# Tuning a nanobody against invertebrate-type lysozyme 3

The target was invertebrate-type lysozyme 3 from *Caenorhabditis elegans*.

Target sequence: DCLHCICMRESGCKPIGCNMDVGSLSCGYYQIKLPYYEDCGQPTKKSGETTEAAWKRCANDLSCATTCVENYYNRYKSQCAGTGQGACEVMARNHNGGPQGCKHSGTLGYWNGIKSCCGCS

Starting nanobody, numbered sequentially along the chain: QVQLVESGGGMVQPGGSLRLSCAASGFTFSSYYMSWVRRAPGKGPEWVSYISPKSDTILYADSVKGRFTISRDNAKNTLYLQMNSLKPEDTALYYCARLESTKENGPYWGQGTQVTVSS

Predicted starting complex, target first:
């Protein structure tokens, strides 16, 4: 499915820890960055826990990281209304390119990879 | 266009201090996470610190915790890095970066400012 293909593209769908990616850290199954974790509503963050600890734990937990990706999609999908794109295309392109990724030609290569993996729309 | 201009680098002896500055223009500075990244001779980039738009979330690499302090002045569109207790291992080109939530849109970098720590 769409989420599985994104997971595979980002990390081989494994809890690969944090990696330096051209000036910023990306973590875990979906290679989530800290601002992304905050935008997705900080799932599973505990009272009194630092945002850093919560982010790293969530990104390396498949269930939490998947919830975060779904939340990010839901938060920003309205900015893609009118494009005619399906849910998977919006999810993938915004995951790759930010809140308006669905409108940037630079995310099409990423989307084509996801589409080929799952046959989604 | 997004521009980030670093300054404040120089030569300093071990144990010394420097304060780096980064002047930002071409975007709404107060809306973005900002970062310091460094590149030592012959090495790839190493993340140093993040700071959130309102300065309420701040992270440091383990190698600099307790010695470096990131801050920002949103009224002046300026990011800072106070570096204390400098070590030869801190020698690097230091870059100011605007952090993006995903890699396709960034990060945007300055040209860097050189910090050299040697006796």
């Amino acid at each position: 499915d769409c989420l599985h293909c994104i997971c595979m593209r980002e990390s081989g769908c494994k809890p690969i820890g944090c990696n330096m990616d051209v000036g910023s850290l990306s973590c875990g199954y979906y290679q989530i960055k800290l601002p992304y974790y905050e935008d997705c509503g900080q799932p599973t963050k505990k009272s009194g826990e630092t945002t850093e600890a919560a982010w790293k734990r969530c990104a390396n937990d498949l269930s939490c990281a998947t919830t975060c990706v779904e939340n990010y999609y839901n938060r920003y999908k309205s900015q893609c209304a009118g494009t005619g794109q399906g849910a998977c295309e919006v999810m993938a392109r915004n995951h790759n390119g930010g809140p308006q990724g669905c409108k940037h030609s630079g995310t099409l290569g990423y989307w084509n990879g996801i589409k080929s993996c799952c046959g989604c729309s | 266009q997004v521009q980030l201009v670093e300054s404040g680098g120089g030569m300093v002896q071990p144990g010394g201090s420097l304060r780096l500055s980064c002047a930002a223009s071409g975007f709404t500075f107060s809306s973005y996470y900002m970062s310091w990244v460094r590149r030592a001779p012959g090495k790839g980039p190493e993340w140093v610190s993040y700071i959130s738009p309102k300065s309420d979330t701040i992270l440091y690499a383990d190698s600099v915790k307790g010695r470096f302090t990131i801050s920002r002045d949103n009224a002046k569109n300026t990011l800072y890095l106070q570096m204390n207790s400098l070590k030869p291992e801190d020698t690097a080109l230091y870059y100011c970066a605007r952090l993006e939530s995903t890699k396709e849109n960034g990060p945007y970098w300055g040209q860097g400012t050189q910090v050299t720590v040697s006796s």

All structures and outcomes here were computed predictions, with no assay behind them.

## Binder loops CDR1 and CDR3

In step 1, predicted binding strength for p.Tyr33Arg + p.Pro107Trp seemed lower than for the starting design. Neither version could be placed reliably on the target, so contacts offered no explanation.

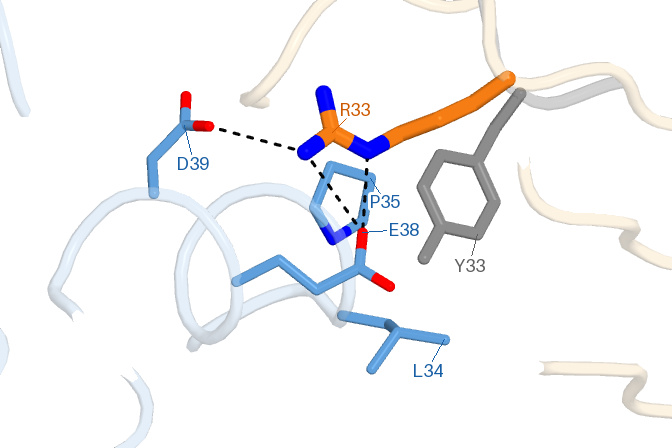
Binder p.Tyr33Arg, old side chain gray and new one orange, with target Leu34, Pro35, Glu38 and Asp39 in blue. The close-ups each come from a single predicted structure, whose polar contacts are dashed; only those that persist from model to model count as bonds in the text.

In step 2, p.Ser101Ile + p.Pro107His decreased the binder's modelled affinity. Both CDR3 side chains grew, but the binding geometry was too uncertain to show whether bulk mattered.

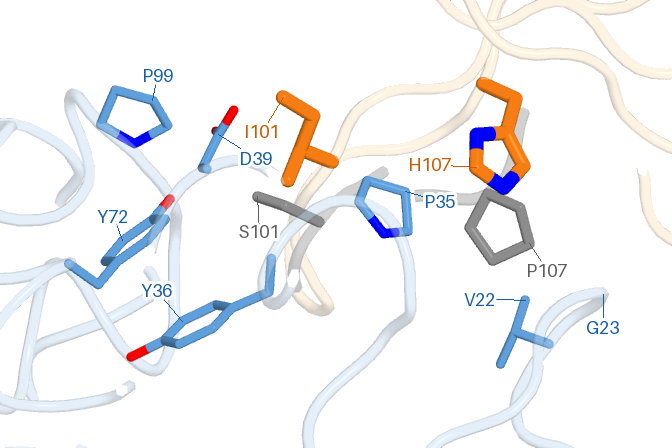
Binder p.Ser101Ile + p.Pro107His with target Val22, Gly23, Pro35, Tyr36 and Tyr72.

My read on step 3, p.Tyr33Asn + p.Asn105His, was a loss in predicted affinity. Again there was no trustworthy complex to interpret, and the starting design stayed.

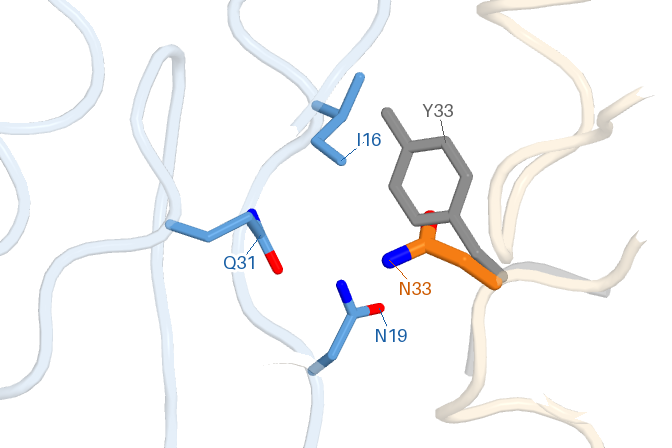
Binder p.Tyr33Asn, with the old binder overlaid on the new pose, beside target Ile16, Asn19 and Gln31.

With p.Glu104Tyr made in step 4, recognition of the target was predicted to improve. The binder now had a credible position, with Tyr104 lying against target Asn96, Gly97, His104, Gly106 and Thr107 and forming a backbone-to-backbone hydrogen bond with Asn96. Glycines leave the main chain exposed, and an aromatic ring plausibly covered that surface better than a charged glutamate could. This became the best design so far.

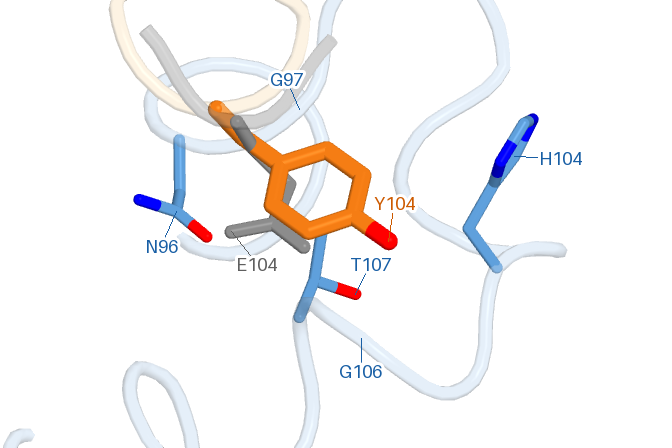
Binder p.Glu104Tyr with target Asn96, Gly97, His104, Gly106 and Thr107.

## Around the target helix at Pro35

Once p.Ser101Phe + p.Thr102Ser went in at step 5, binding was expected to decrease sharply relative to the best design so far. Binder Ser101 had sat against target Pro35 and Tyr36 and hydrogen-bonded to Tyr72, while binder Thr102 had bonded to the backbone of target Asn96 and Gly98. The variant lost its defined placement. Phenylalanine is bulky and lacks serine's hydroxyl, which made it a suspect, though the pair was never separated.

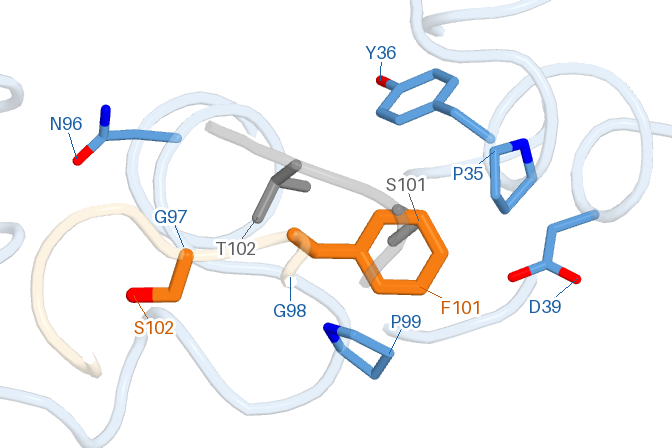
Binder p.Ser101Phe + p.Thr102Ser with target Pro35, Tyr36, Asp39 and Asn96 through Pro99.

With p.Tyr33Val included in step 6, the binder was predicted to underperform the best design so far by a wide margin. Binder Tyr33 had covered target Leu34, Pro35 and Glu38 and hydrogen-bonded to that glutamate. With valine, no dependable complex emerged. A short, nonpolar side chain probably could not span this patch, and it had no donor for the carboxylate.

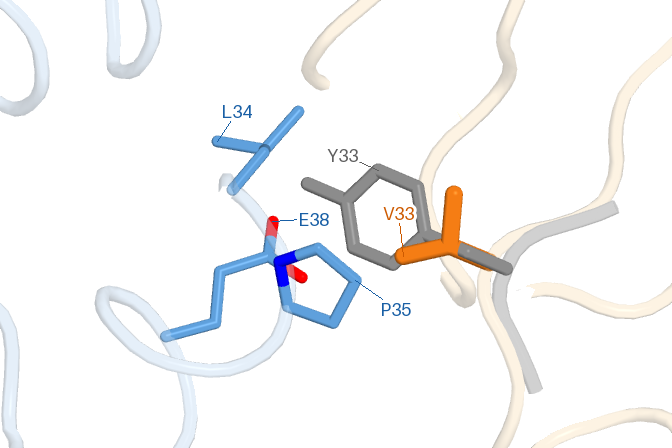
Binder p.Tyr33Val with target Leu34, Pro35 and Glu38.

In step 7, computed binding strength for p.Tyr33Trp + p.Thr102Gly seemed level with the best design so far. Binder Trp33 covered the same patch as tyrosine but without the hydrogen bond, and Gly102 only grazed the target stretch from His95 to Gly98 that threonine had gripped. Binder Leu99 gained contact with target Pro35, while binder Asp56 came near the like-charged target Glu38. Gains and losses may have cancelled, and neither substitution was kept.

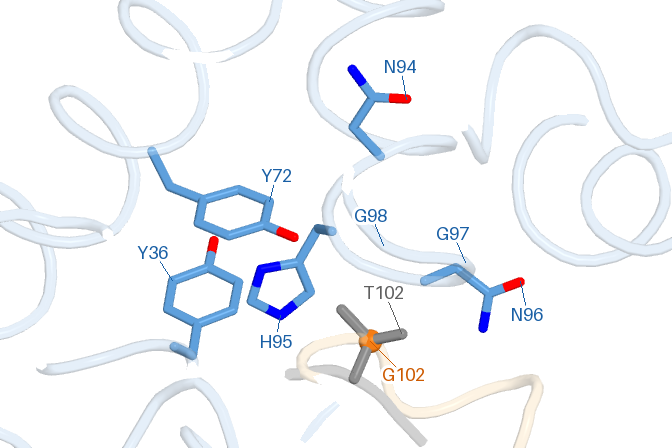
Binder p.Thr102Gly with target Tyr36, Tyr72 and Asn94 through Gly98.

In step 8, p.Tyr33Trp + p.Lys103Pro did not appreciably alter modelled affinity. This time binder Trp33 retained both the packing and the hydrogen bond to target Glu38. Binder Lys103 had formed a salt bridge with target Glu10 and touched Asp21, whereas proline rested on target Val22 and Lys33. The salt bridge therefore looked replaceable, but the pair was not carried forward.

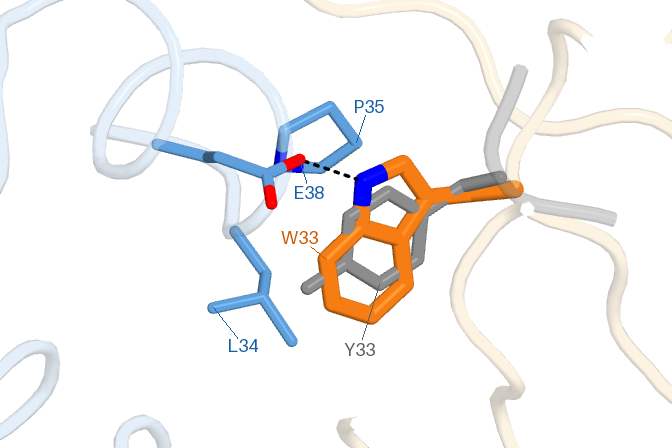
Binder p.Tyr33Trp with target Leu34, Pro35 and Glu38.

## CDR2 and the target backbone around Asn96

My read on step 9, p.Thr57Gln + p.Tyr104Leu, was probably no real difference in predicted affinity. Binder Thr57 had hardly reached the target, while the longer glutamine hydrogen-bonded to the backbone of target Thr51 and Glu52. Binder Leu104 kept the main-chain bond to target Asn96 but gave up the ring's packing against Asn96 and Thr107. One change may have offset the other, and neither was retained.

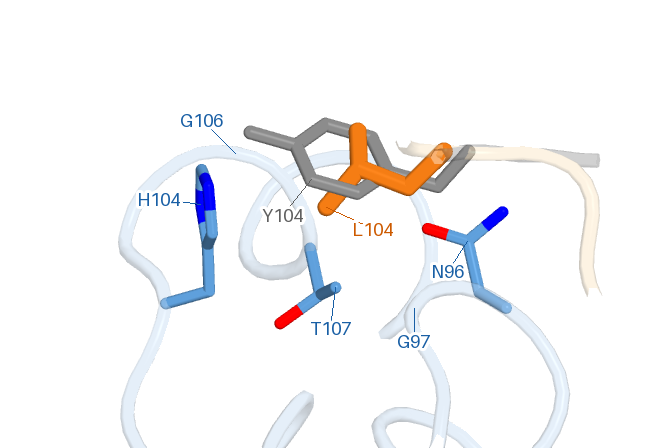
Binder p.Tyr104Leu with target Asn96, Gly97, His104, Gly106 and Thr107.

With p.Glu100Gln + p.Asn105Leu made in step 10, recognition was predicted to deteriorate. Binder Glu100 had only brushed target Lys33 and Pro35, and binder Asn105 had hydrogen-bonded to the backbone of target Gly97. The variant could not be positioned with confidence, leaving the cause unclear, and it was dropped.

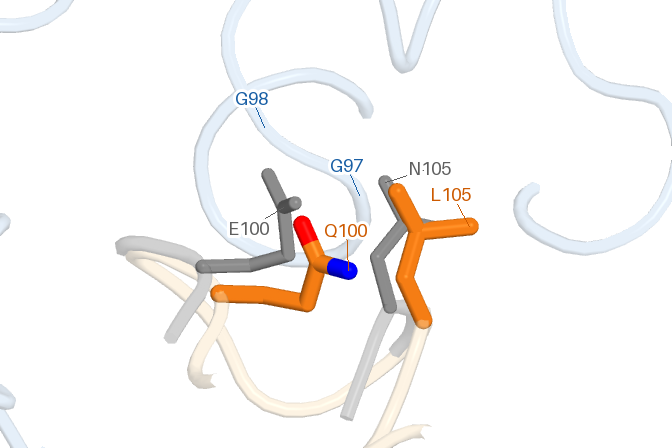
Binder p.Glu100Gln + p.Asn105Leu with target Gly97 and Gly98.

Once p.Thr102Gly + p.Asn105Pro went in at step 11, binding was expected to increase relative to the best design so far. Both positions lost their hydrogen bonds: binder Gly102 merely skimmed the target, and Pro105 made no lasting contact. However, binder Lys103 exchanged its salt bridge for bonds to the backbone of target Asn96 and Gly106, taking over the Asn96 bond from binder Tyr104. Binder Leu99 also met target Pro35. I inferred that flexible glycine and rigid proline together reshaped the loop. Both were carried forward.

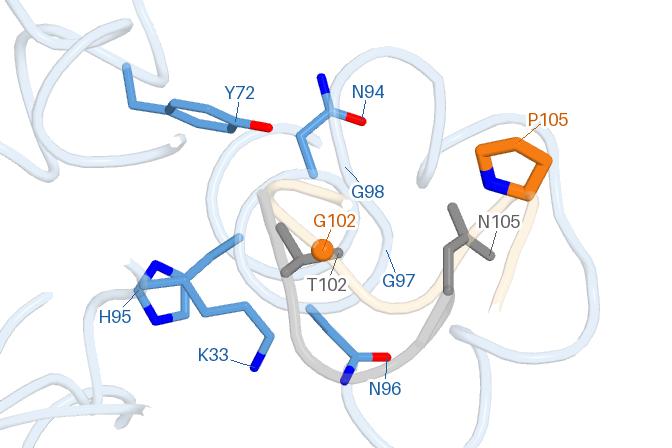
Binder p.Thr102Gly + p.Asn105Pro with target Lys33, Tyr72 and Asn94 through Gly98.

## Target Tyr72 and the strands around Val22

With p.Tyr50Trp + p.Ser101His included in step 12, predicted binding fell far short of the best design so far. Binder Tyr50 had lain against target Ser24 and Leu25, bonding to the Leu25 backbone, and binder Ser101 had bonded to target Tyr72. No reliable arrangement survived the two enlargements, and this step alone could not apportion the loss.

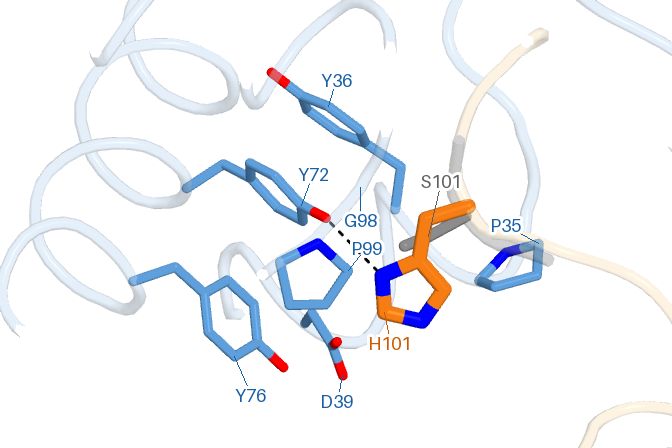
Binder p.Ser101His with target Pro35, Tyr36, Asp39, Tyr72, Tyr76 and Pro99.

In step 13, predicted binding strength for p.Tyr33Trp + p.Ser101His seemed higher than for the best design so far. Binder His101 preserved the hydrogen bond to target Tyr72 and the contact with Pro35, leaving Tyr36 but reaching Asp39 and Pro99. Binder Trp33 maintained tyrosine's contacts. Histidine offers a ring that can hydrogen-bond, which may distinguish it from the earlier phenylalanine. Its acceptance here also cast suspicion on binder Trp50 in step 12. Both substitutions were kept, sharing the credit.

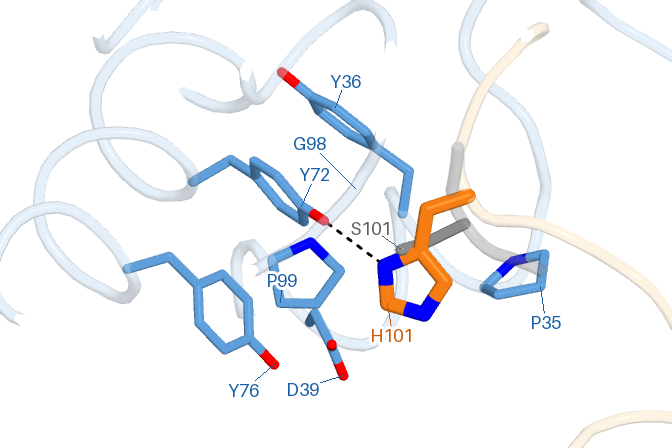
Binder p.Ser101His with target Pro35, Tyr36, Asp39, Tyr72, Tyr76 and Pro99.

In step 14, p.Pro107Asp greatly decreased computed affinity. Binder Pro107 had rested on target Val22, whereas aspartate hydrogen-bonded to the backbone of target Gly23. Binder Tyr104 lost its packing on target Asn96, Gly97 and Thr107, and binder Asp56 approached target Glu38. A new bond from binder His101 to target Asp39 did not compensate. Proline probably supplied both a nonpolar contact and a brace for CDR3, and it stayed.

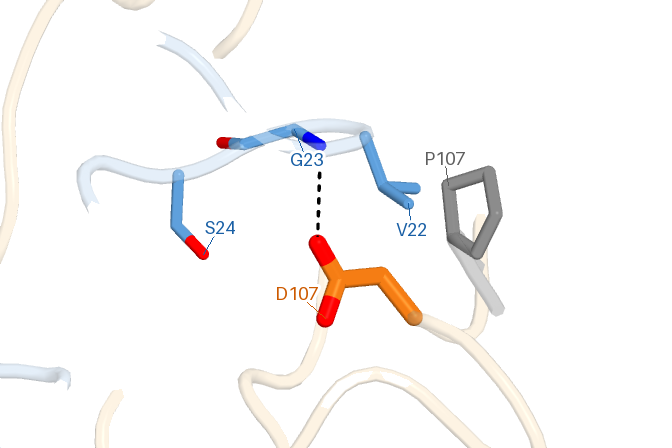
Binder p.Pro107Asp with target Val22, Gly23 and Ser24.

## The whole interface

The overall best design came from step 13 and carried p.Tyr33Trp + p.Ser101His + p.Thr102Gly + p.Glu104Tyr + p.Asn105Pro. Its predicted binding was far better than the start's, with moderate confidence in the interface.

Final sequence: QVQLVESGGGMVQPGGSLRLSCAASGFTFSSYWMSWVRRAPGKGPEWVSYISPKSDTILYADSVKGRFTISRDNAKNTLYLQMNSLKPEDTALYYCARLEHGKYPGPYWGQGTQVTVSS

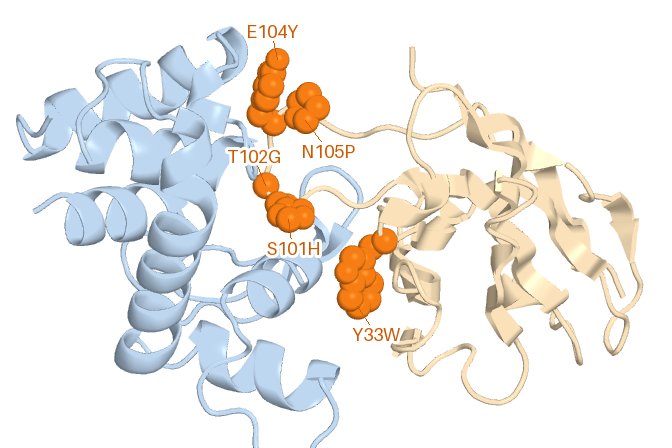
The final complex, target pale blue and binder pale orange, with side chains that differ from the start as orange spheres.

The predictions favored an aromatic hydrogen-bond donor at binder position 33, over target Leu34, Pro35 and Glu38, and a partner for target Tyr72, such as histidine, at binder 101. At binder 104 they favored tyrosine, or possibly leucine, against the glycine-rich surface near target Asn96. Binder Gly102 and Pro105 were preferred as a pair, apparently for loop shape. The binder's untested framework residues Val37, Pro45 and Trp47 added nonpolar packing around target Met20.

The modelling argued most clearly against valine at binder 33, aspartate in place of binder Pro107, and glutamate at binder 104. It also cautioned against binder Phe101 and Trp50, though those appeared only in paired substitutions.